Side-chain changes in a minibinder designed against an Asanoa pyridoxamine 5'-phosphate oxidase

Target sequence: MAQSTVLVALVRTLASGHLPGMVQVARRATARGGPGPFPVRHALDRAGSPLLLAAVGDPVDKALTSCDDYDVATVLSITAPDGGQLWISGWSTRLREPLLRGAVLDFAAHNPLPDLLDVGHGHTLHRMDVAEVRFEHPDGLMIEIDPDDYAAG

Starting binder sequence: SAEELERELEEIQKELLELAGGSERAALEKIFPSMLEALRELEDIKEKEEFVQFMRPFLDNARQ

In silico complex, binder last:
Amino acid sequence: MAQSTVLVALVRTLASGHLPGMVQVARRATARGGPGPFPVRHALDRAGSPLLLAAVGDPVDKALTSCDDYDVATVLSITAPDGGQLWISGWSTRLREPLLRGAVLDFAAHNPLPDLLDVGHGHTLHRMDVAEVRFEHPDGLMIEIDPDDYAAG
Amino acid sequence: SAEELERELEEIQKELLELAGGSERAALEKIFPSMLEALRELEDIKEKEEFVQFMRPFLDNARQ
Repeated sequence: MAQSTVLVALVRTLASGHLPGMVQVARRATARGGPGPFPVRHALDRAGSPLLLAAVGDPVDKALTSCDDYDVATVLSITAPDGGQLWISGWSTRLREPLLRGAVLDFAAHNPLPDLLDVGHGHTLHRMDVAEVRFEHPDGLMIEIDPDDYAAG
Repeated sequence: SAEELERELEEIQKELLELAGGSERAALEKIFPSMLEALRELEDIKEKEEFVQFMRPFLDNARQ
């Protein structure tokens, strides 16, 4: 049984899309500019998986769009207001129909950006499968949150 | 007002600590004061409002 915790709720609130996010990818096969970090607009789906919004052709879109069938190893980082750092690591996949419409609605529920109207044309949407969640407090305290607990939260 | 927002956040954090168990409580006892201090350092009332707005749904969900 996954424990619902106040820490999981906090971390999902920080990752909900109202704070600026930065994305790095581990792969060297990006088209330009290397693996990041890049600013990215973001939100969460219903399970807490990050949704990443990118303009087609932007460095972040090129970094997140694998040229093959493989997922892209991705780290989303968010700076909390106190300077603490949230790190969500996992694999990102560009979303396509039939999953795309639902994810756009999930994104809009957290972060209703006008560019969501252009997803599928001038913008792409990507979803991260979460493998690791870490929060580092400004005083150096490191908290690891079980990805199953994060997802259940 | 700035003082009202700061008081609201402090009350939200206090209630969340009472709901927290075991080891997560100890971590939150470090995290929440630094977040409250960061809120107090914000000069823009709109940024303070956004900070508190992030925390309200969190408390509401935890109470359920």

The site on the oxidase centred on a largely hydrophobic helix running from T5 to L14. Around it lay strand residues F135, L141 and I143, a helical H110, and loops carrying H18, L19, P81, D82 and D139. The binder was a three-helix protein of 64 residues whose starting placement on the target was uncertain. All structures and outcomes described here were predicted computationally, and none was measured in a binding experiment. Each variant was compared with the template, meaning the best design up to that point. All changes were in the binder.

I31H, in helix 2, made a poorer predicted binder. It replaced an aliphatic side chain with a polar ring, but neither design could be placed reliably on the target, so no contact could account for the result. The starting design remained the template.

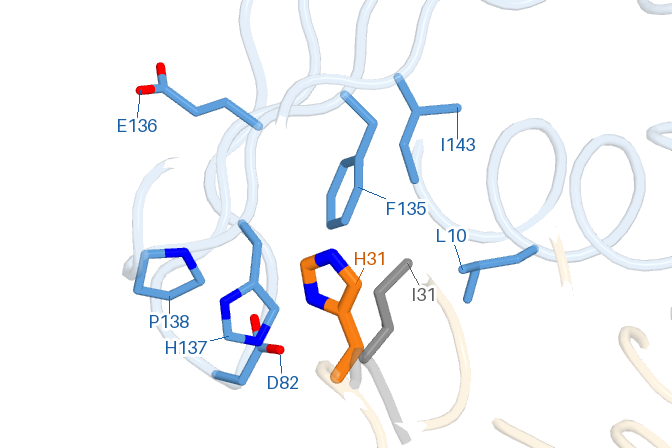
I31H near target L10, D82, F135 and I143, with the old side chain in gray, the new one in orange and target residues in blue. The close-ups each come from a single predicted structure, whose polar contacts are dashed; the text follows the consensus of the predictions, so the two can differ.

E24I, A27L and I31R in helix 2, combined with F58Y in helix 3, underperformed in silico and were dropped. The set removed an acid, enlarged an alanine, put a positive charge at a hydrophobic position and added a hydroxyl to a ring. The binding mode stayed unresolved, and no single change could be blamed.

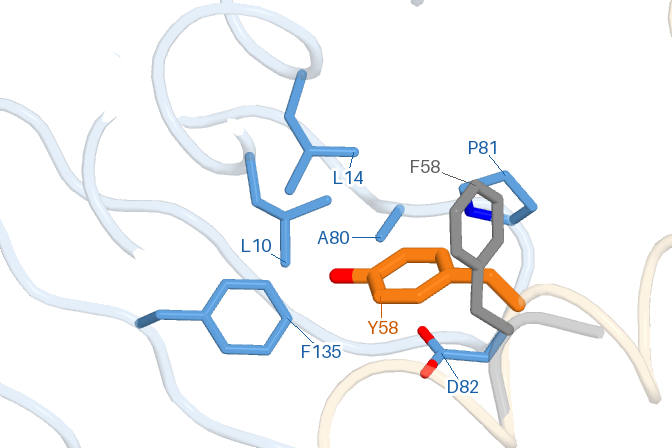
F58Y with target L10, L14, D82 and F135, the old binder superimposed on the new pose.

With A38N, computed binding went down. A methyl group in helix 2 gave way to a polar amide that is less favourable in helices, though without a dependable pose this was only a possible cause. The change was not kept.

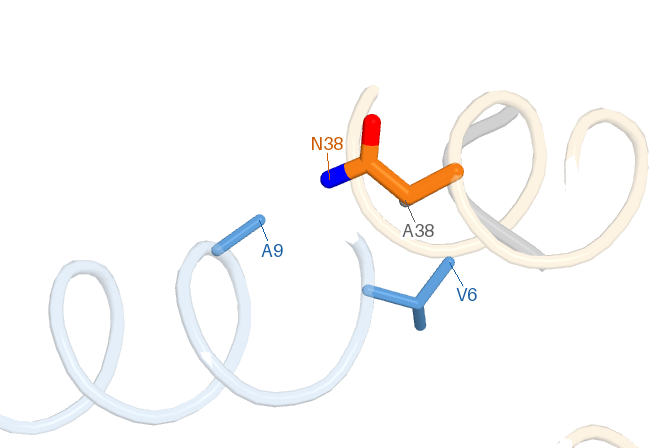
A38N with target V6 and A9, the old binder overlaid on the new pose.

S34D and F54I together gave a predicted loss. They added a negative charge to helix 2 and removed an aromatic ring from helix 3. The placement of the binder was again too uncertain to interpret, and the template stood.

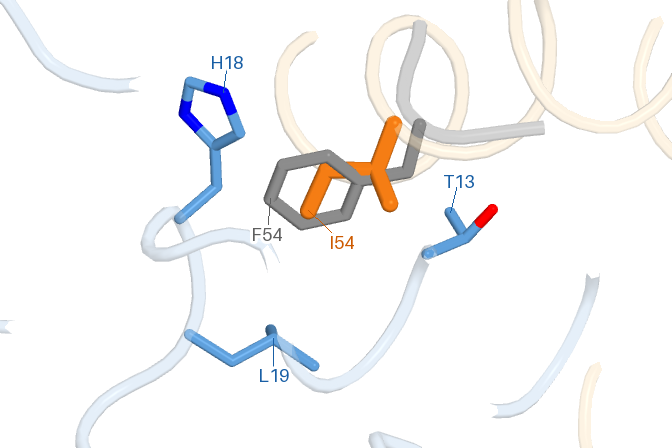
F54I with target T13, H18 and L19.

F58Q, in helix 3, was predicted to bind more tightly and became the template. The binder now had a defined pose, with Q58 lying against target A9 and R12. Glutamine may have suited this partly polar edge of the target helix better than a rigid hydrophobic ring, since it offers both a short aliphatic stem and an amide that tolerates water.

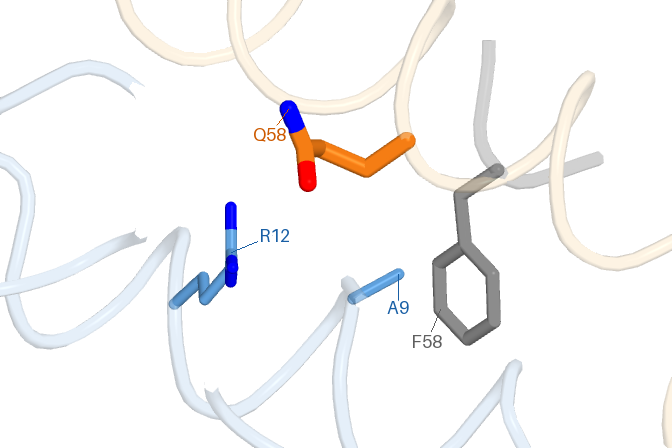
F58Q with target A9 and R12, the old binder superimposed on the new pose.

L28A, in helix 2, outperformed the template in silico and was carried forward. The leucine had rested on target L7, whereas the alanine only grazed V6, L7 and L10. Nearby, binder A20 and E24 both reached target V6, and E24 formed a hydrogen bond to its backbone. Binder K30, M55 and L59 lost contacts with target D139, L10 and A9, respectively. Removing bulk probably let this end of the binder settle against the start of the target helix.

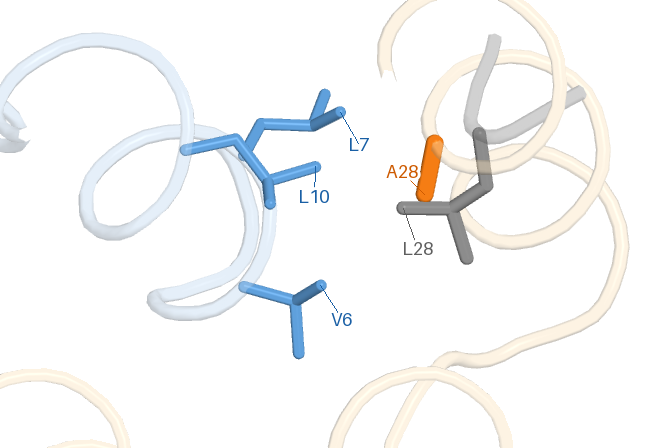
L28A with target V6, L7 and L10.

Computed binding fell when M35A in helix 2 was paired with Q58E in helix 3. M35 had spanned target L10, T13 and L14, and the alanine no longer reached L14. E58 only brushed target A9 and R12, forming no salt bridge despite its complementary charge. Binder E47 lost a hydrogen bond to target H18, and E24 and F32 also lost contacts, although Q13 and K30 gained some. Thinner coverage of the target helix was a plausible cause, but the changes were not tested separately. Both were discarded.

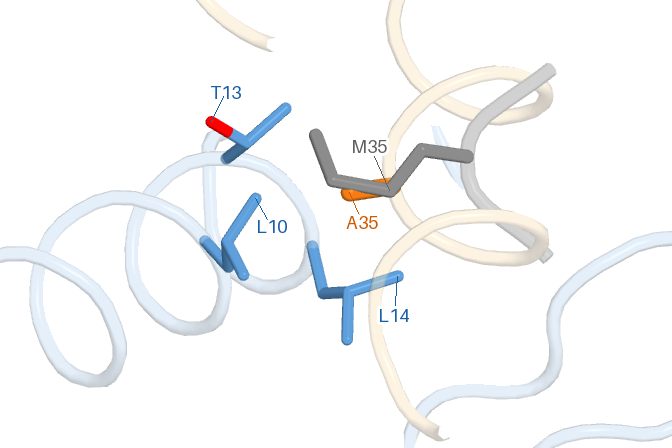
M35A with target L10, T13 and L14.

Q53E and M55A, both in helix 3, produced a predicted gain and entered the template. Position 53 went from having no persistent contact to a marginal one with target H110, while position 55 gave up most of its contact with target T13. The additions came elsewhere, as binder L16 met target L10, K30 met H137 and Q58 regained R12. A smaller residue at 55 may have allowed its neighbours a closer fit, though a contribution from E53 could not be excluded.

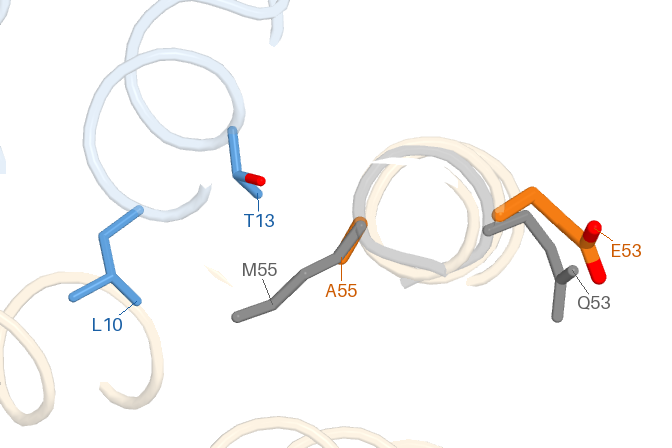
M55A and Q53E with target L10 and T13.

S34T, L39F and E41S, all in helix 2, yielded a better predicted binder and were retained. Like the serine, T34 donated a hydrogen bond to target D82 and touched F135. It lost a backbone hydrogen bond to D82 but added contact with L14, as might be expected from its extra methyl group. Position 39 stayed out of the interface, and position 41 stayed against target P81, which binder E37 ceased to touch. Threonine seemed well matched to a spot between an acid and hydrophobic residues, but removing a negative charge near D82 through E41S could also have helped.

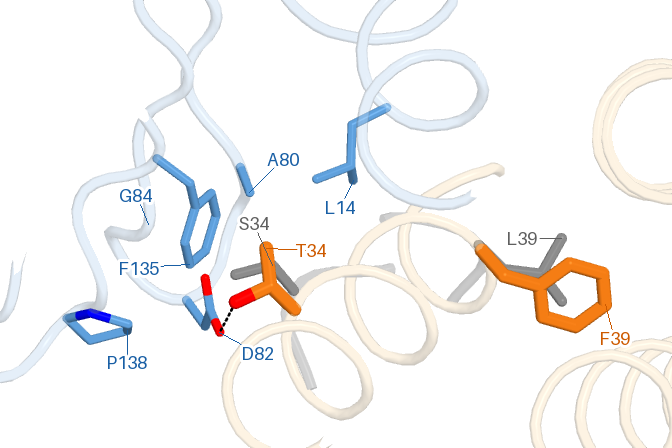
S34T and L39F with target L14, D82 and F135.

The combination of E24S and A38G in helix 2 with F51Y in helix 3 was predicted to bind more weakly and was set aside. E24 had hydrogen-bonded to the backbone of target T5, V6 and L7, an arrangement typical of a carboxylate capping the free amide groups at the start of a helix. The shorter serine lost these bonds. G38 barely reached target L19, on which the alanine had rested, while Y51 kept the phenylalanine's contacts with target T13 and H18. Binder K30 also lost its salt bridge to target D139. Loss of the cap was a likely contributor, although it was not isolated.

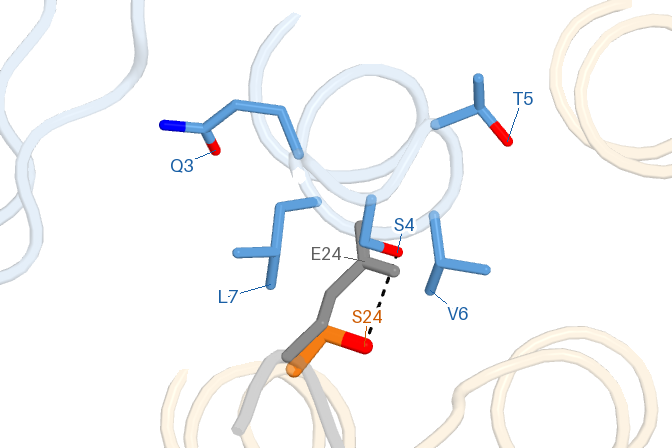
E24S with target S4, T5, V6 and L7.

I31L left computed binding essentially unchanged, and the template kept its isoleucine. Leucine occupied the same hydrophobic patch of target L10, F135 and I143 and also reached L141. Meanwhile, binder K30 lost its contact with target H137 and its salt bridge to D139. These effects may have offset each other, and the patch appeared to accept either isomer.

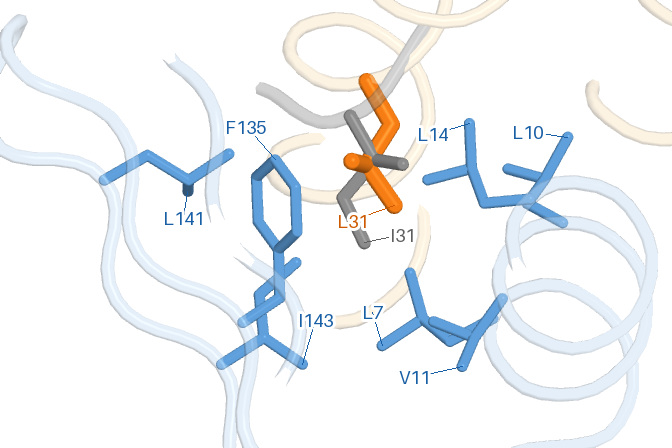
I31L with target L10, F135, L141 and I143.

Computed binding rose with F32A and E37A in helix 2 plus F54V and N61K in helix 3, and this variant became the template. A32 kept only a trace of the phenylalanine's contact with target L10. A37 still lay against target D82, but no longer set one acid beside another. V54 retained target S16 and H110 while relinquishing R12, T13 and L44. K61 made firmer contact with target G153, although it brought a positive charge close to R12. Relief of crowding or of repulsion at D82 might have been responsible. The individual effects were unresolved, but the extra contacts of the two aromatic rings were evidently dispensable in this combination.

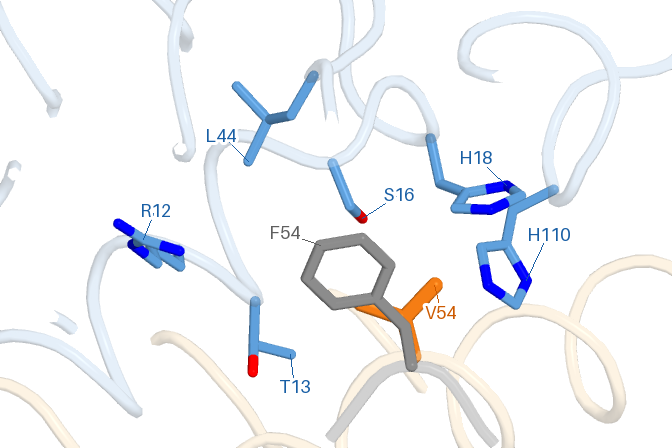
F54V with target R12, T13, S16, H18, L44 and H110.

L19V, A37Y and E53W, one in each helix, underperformed in silico and were not adopted. Binder residue 19 remained at the fringe of target V6, Y37 reached only D82 as the alanine had, and W53 made no lasting contact. Binder E50 lost its hydrogen bond to target H110 and instead touched H18 and P112. The large rings thus found no new partners, and the lost bond may have contributed to the outcome.

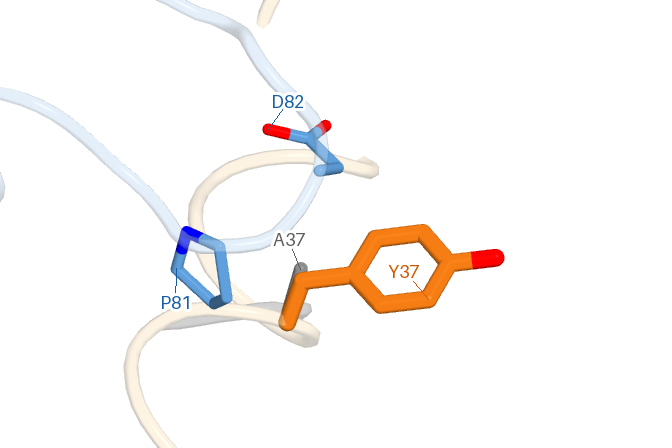
A37Y with target P81 and D82.

L16Y in helix 1, together with F51Y and E53Y in helix 3, caused a large predicted loss and was rejected. Y16 touched target V6, A9 and L10, as the leucine had. Y51 likewise kept the same partners, and Y53 had none. However, binder E24 lost its hydrogen bonds to the backbone of target T5 and V6. The larger ring at 16 may have pushed the target helix away from its cap, though the other tyrosines could have shared responsibility.

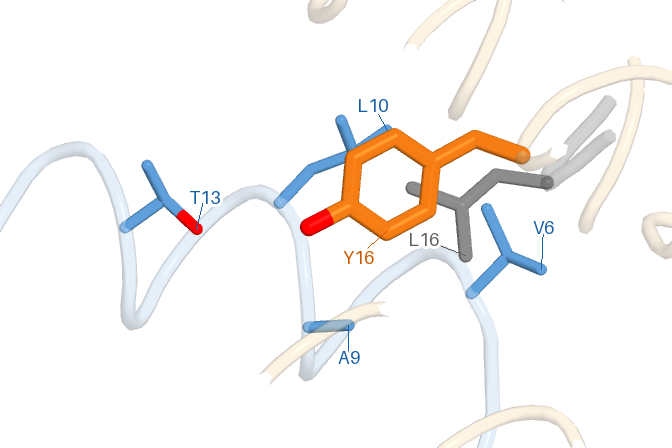
L16Y with target V6, A9, L10 and T13.

A27V and I31V, in helix 2, made a poorer predicted binder, and the template was unchanged. V27 kept the alanine's contacts with target L7 and I143. V31 retained target L10 and F135 but exchanged I143 for L7. Binder L16 lost target V6 and L10, and E24 lost its packing against L7. Adding bulk at 27 while removing it at 31 may have shifted the binder, and valine is also a weaker helix former than either residue it replaced.

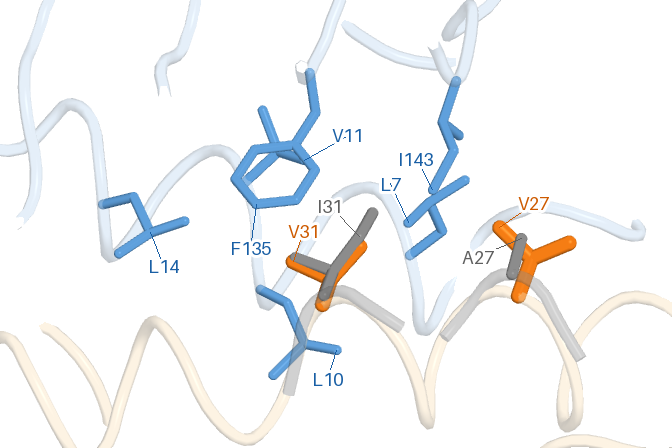
I31V and A27V with target L7, L10, F135 and I143.

A20W, in the loop between helices 1 and 2, was predicted to bind much more weakly and was discarded. Tryptophan added target T5 to the alanine's contact with V6. At the same time, binder E24 lost its hydrogen bonds to the backbone of both residues, and binder L16 lost target L10. Because this was a single change, it gave clearer evidence that bulk here was costly, probably by wedging the start of the target helix away from E24.

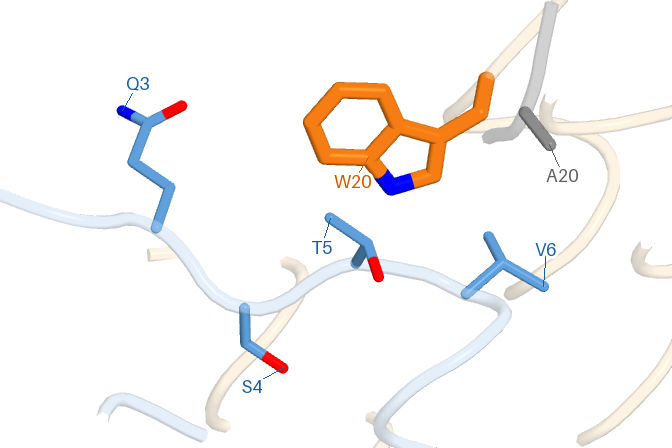
A20W with target Q3, S4, T5 and V6.

With A37K and A38V in helix 2, computed binding dropped sharply, and neither was kept. K37 lay against target D82 without forming a salt bridge, and V38 added target P81 to the existing contact with L19. Elsewhere, binder T34 lost target F135, L16 lost A9, and E50 lost its hydrogen bond to H110. The larger side chains may have propped helix 2 away from the target loops and disturbed the wider interface.

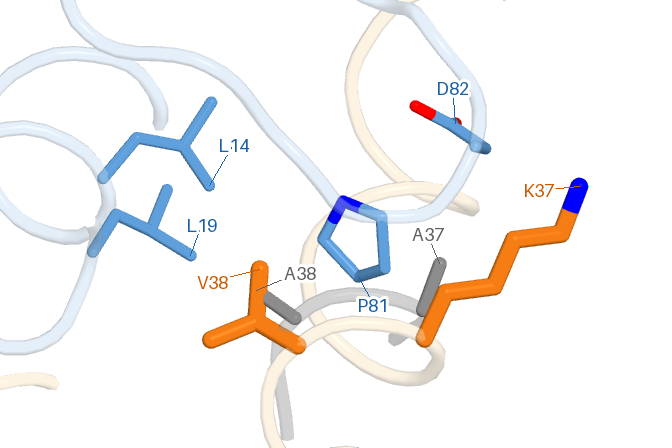
A38V and A37K with target L14, L19, P81 and D82.

A27M, A32F and S41Y in helix 2, with E47N in helix 3, gave a far poorer predicted binder and were rejected. In the template, these positions had faced target L7 and I143, L10, P81 and H18, respectively. The variant could no longer be positioned with confidence. Enlarging several small interface residues at once suggested crowding, but there were no reliable contacts with which to test that explanation.

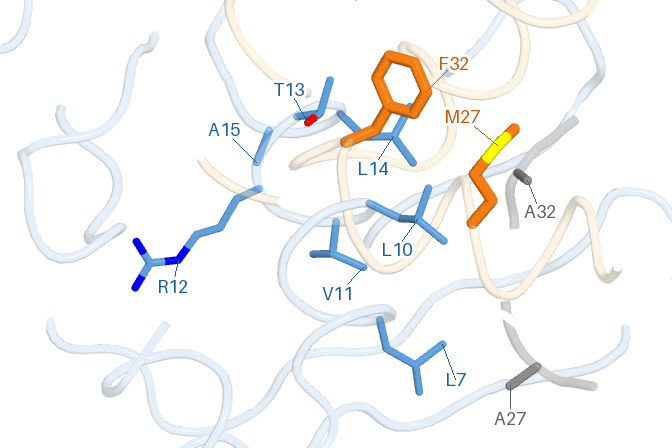
A27M and A32F with target L7, L10, V11 and L14, the variant superimposed on the earlier design's pose.

The best design overall carried L28A, F32A, S34T, E37A, L39F, E41S, Q53E, F54V, M55A, F58Q and N61K. It was a far better predicted binder than the starting design, and its interface was modelled with confidence.

Final binder sequence: SAEELERELEEIQKELLELAGGSERAAAEKIAPTMLAAFRSLEDIKEKEEFVEVARPQLDKARQ

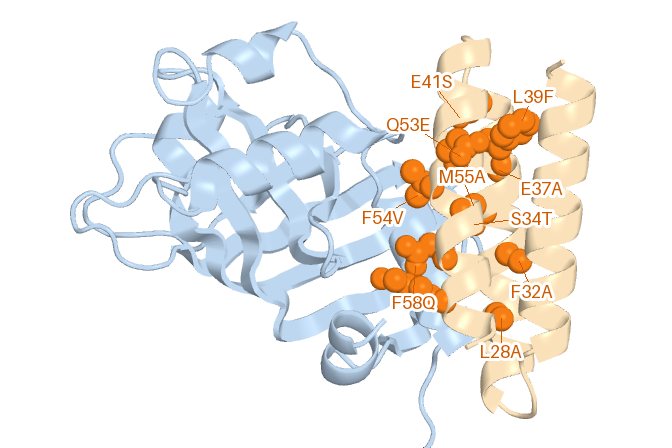
The final complex, with the target in pale blue, the binder in pale orange and side chains that differ from the start shown as orange spheres.

Overall, the predictions favoured a close hydrophobic fit around the target's T5 to L14 helix. This came from binder L16 against target V6, A9 and L10, isoleucine or leucine at 31 against target L10, F135 and I143, M35 against target L10 and T13, and F51 against target T13 and H18. Polar groups lined the edges. Binder E24 capped the target helix, T34 hydrogen-bonded to target D82, E50 hydrogen-bonded to target H110, and Q58 lay against target A9 and R12. A salt bridge joined binder K30 to target D139, although one variant lost it at no net predicted cost.

The predictions also favoured small side chains around these contacts. The evidence was direct for alanine at binder positions 20 and 28, and came mainly from combined changes for alanine at 27, 32, 37, 38 and 55, serine at 41 and valine at 54. They argued against bulky residues near the start of the target helix or facing its P81 and D82 loop, against a return to phenylalanine at 58, and against changes that removed or displaced the E24 cap.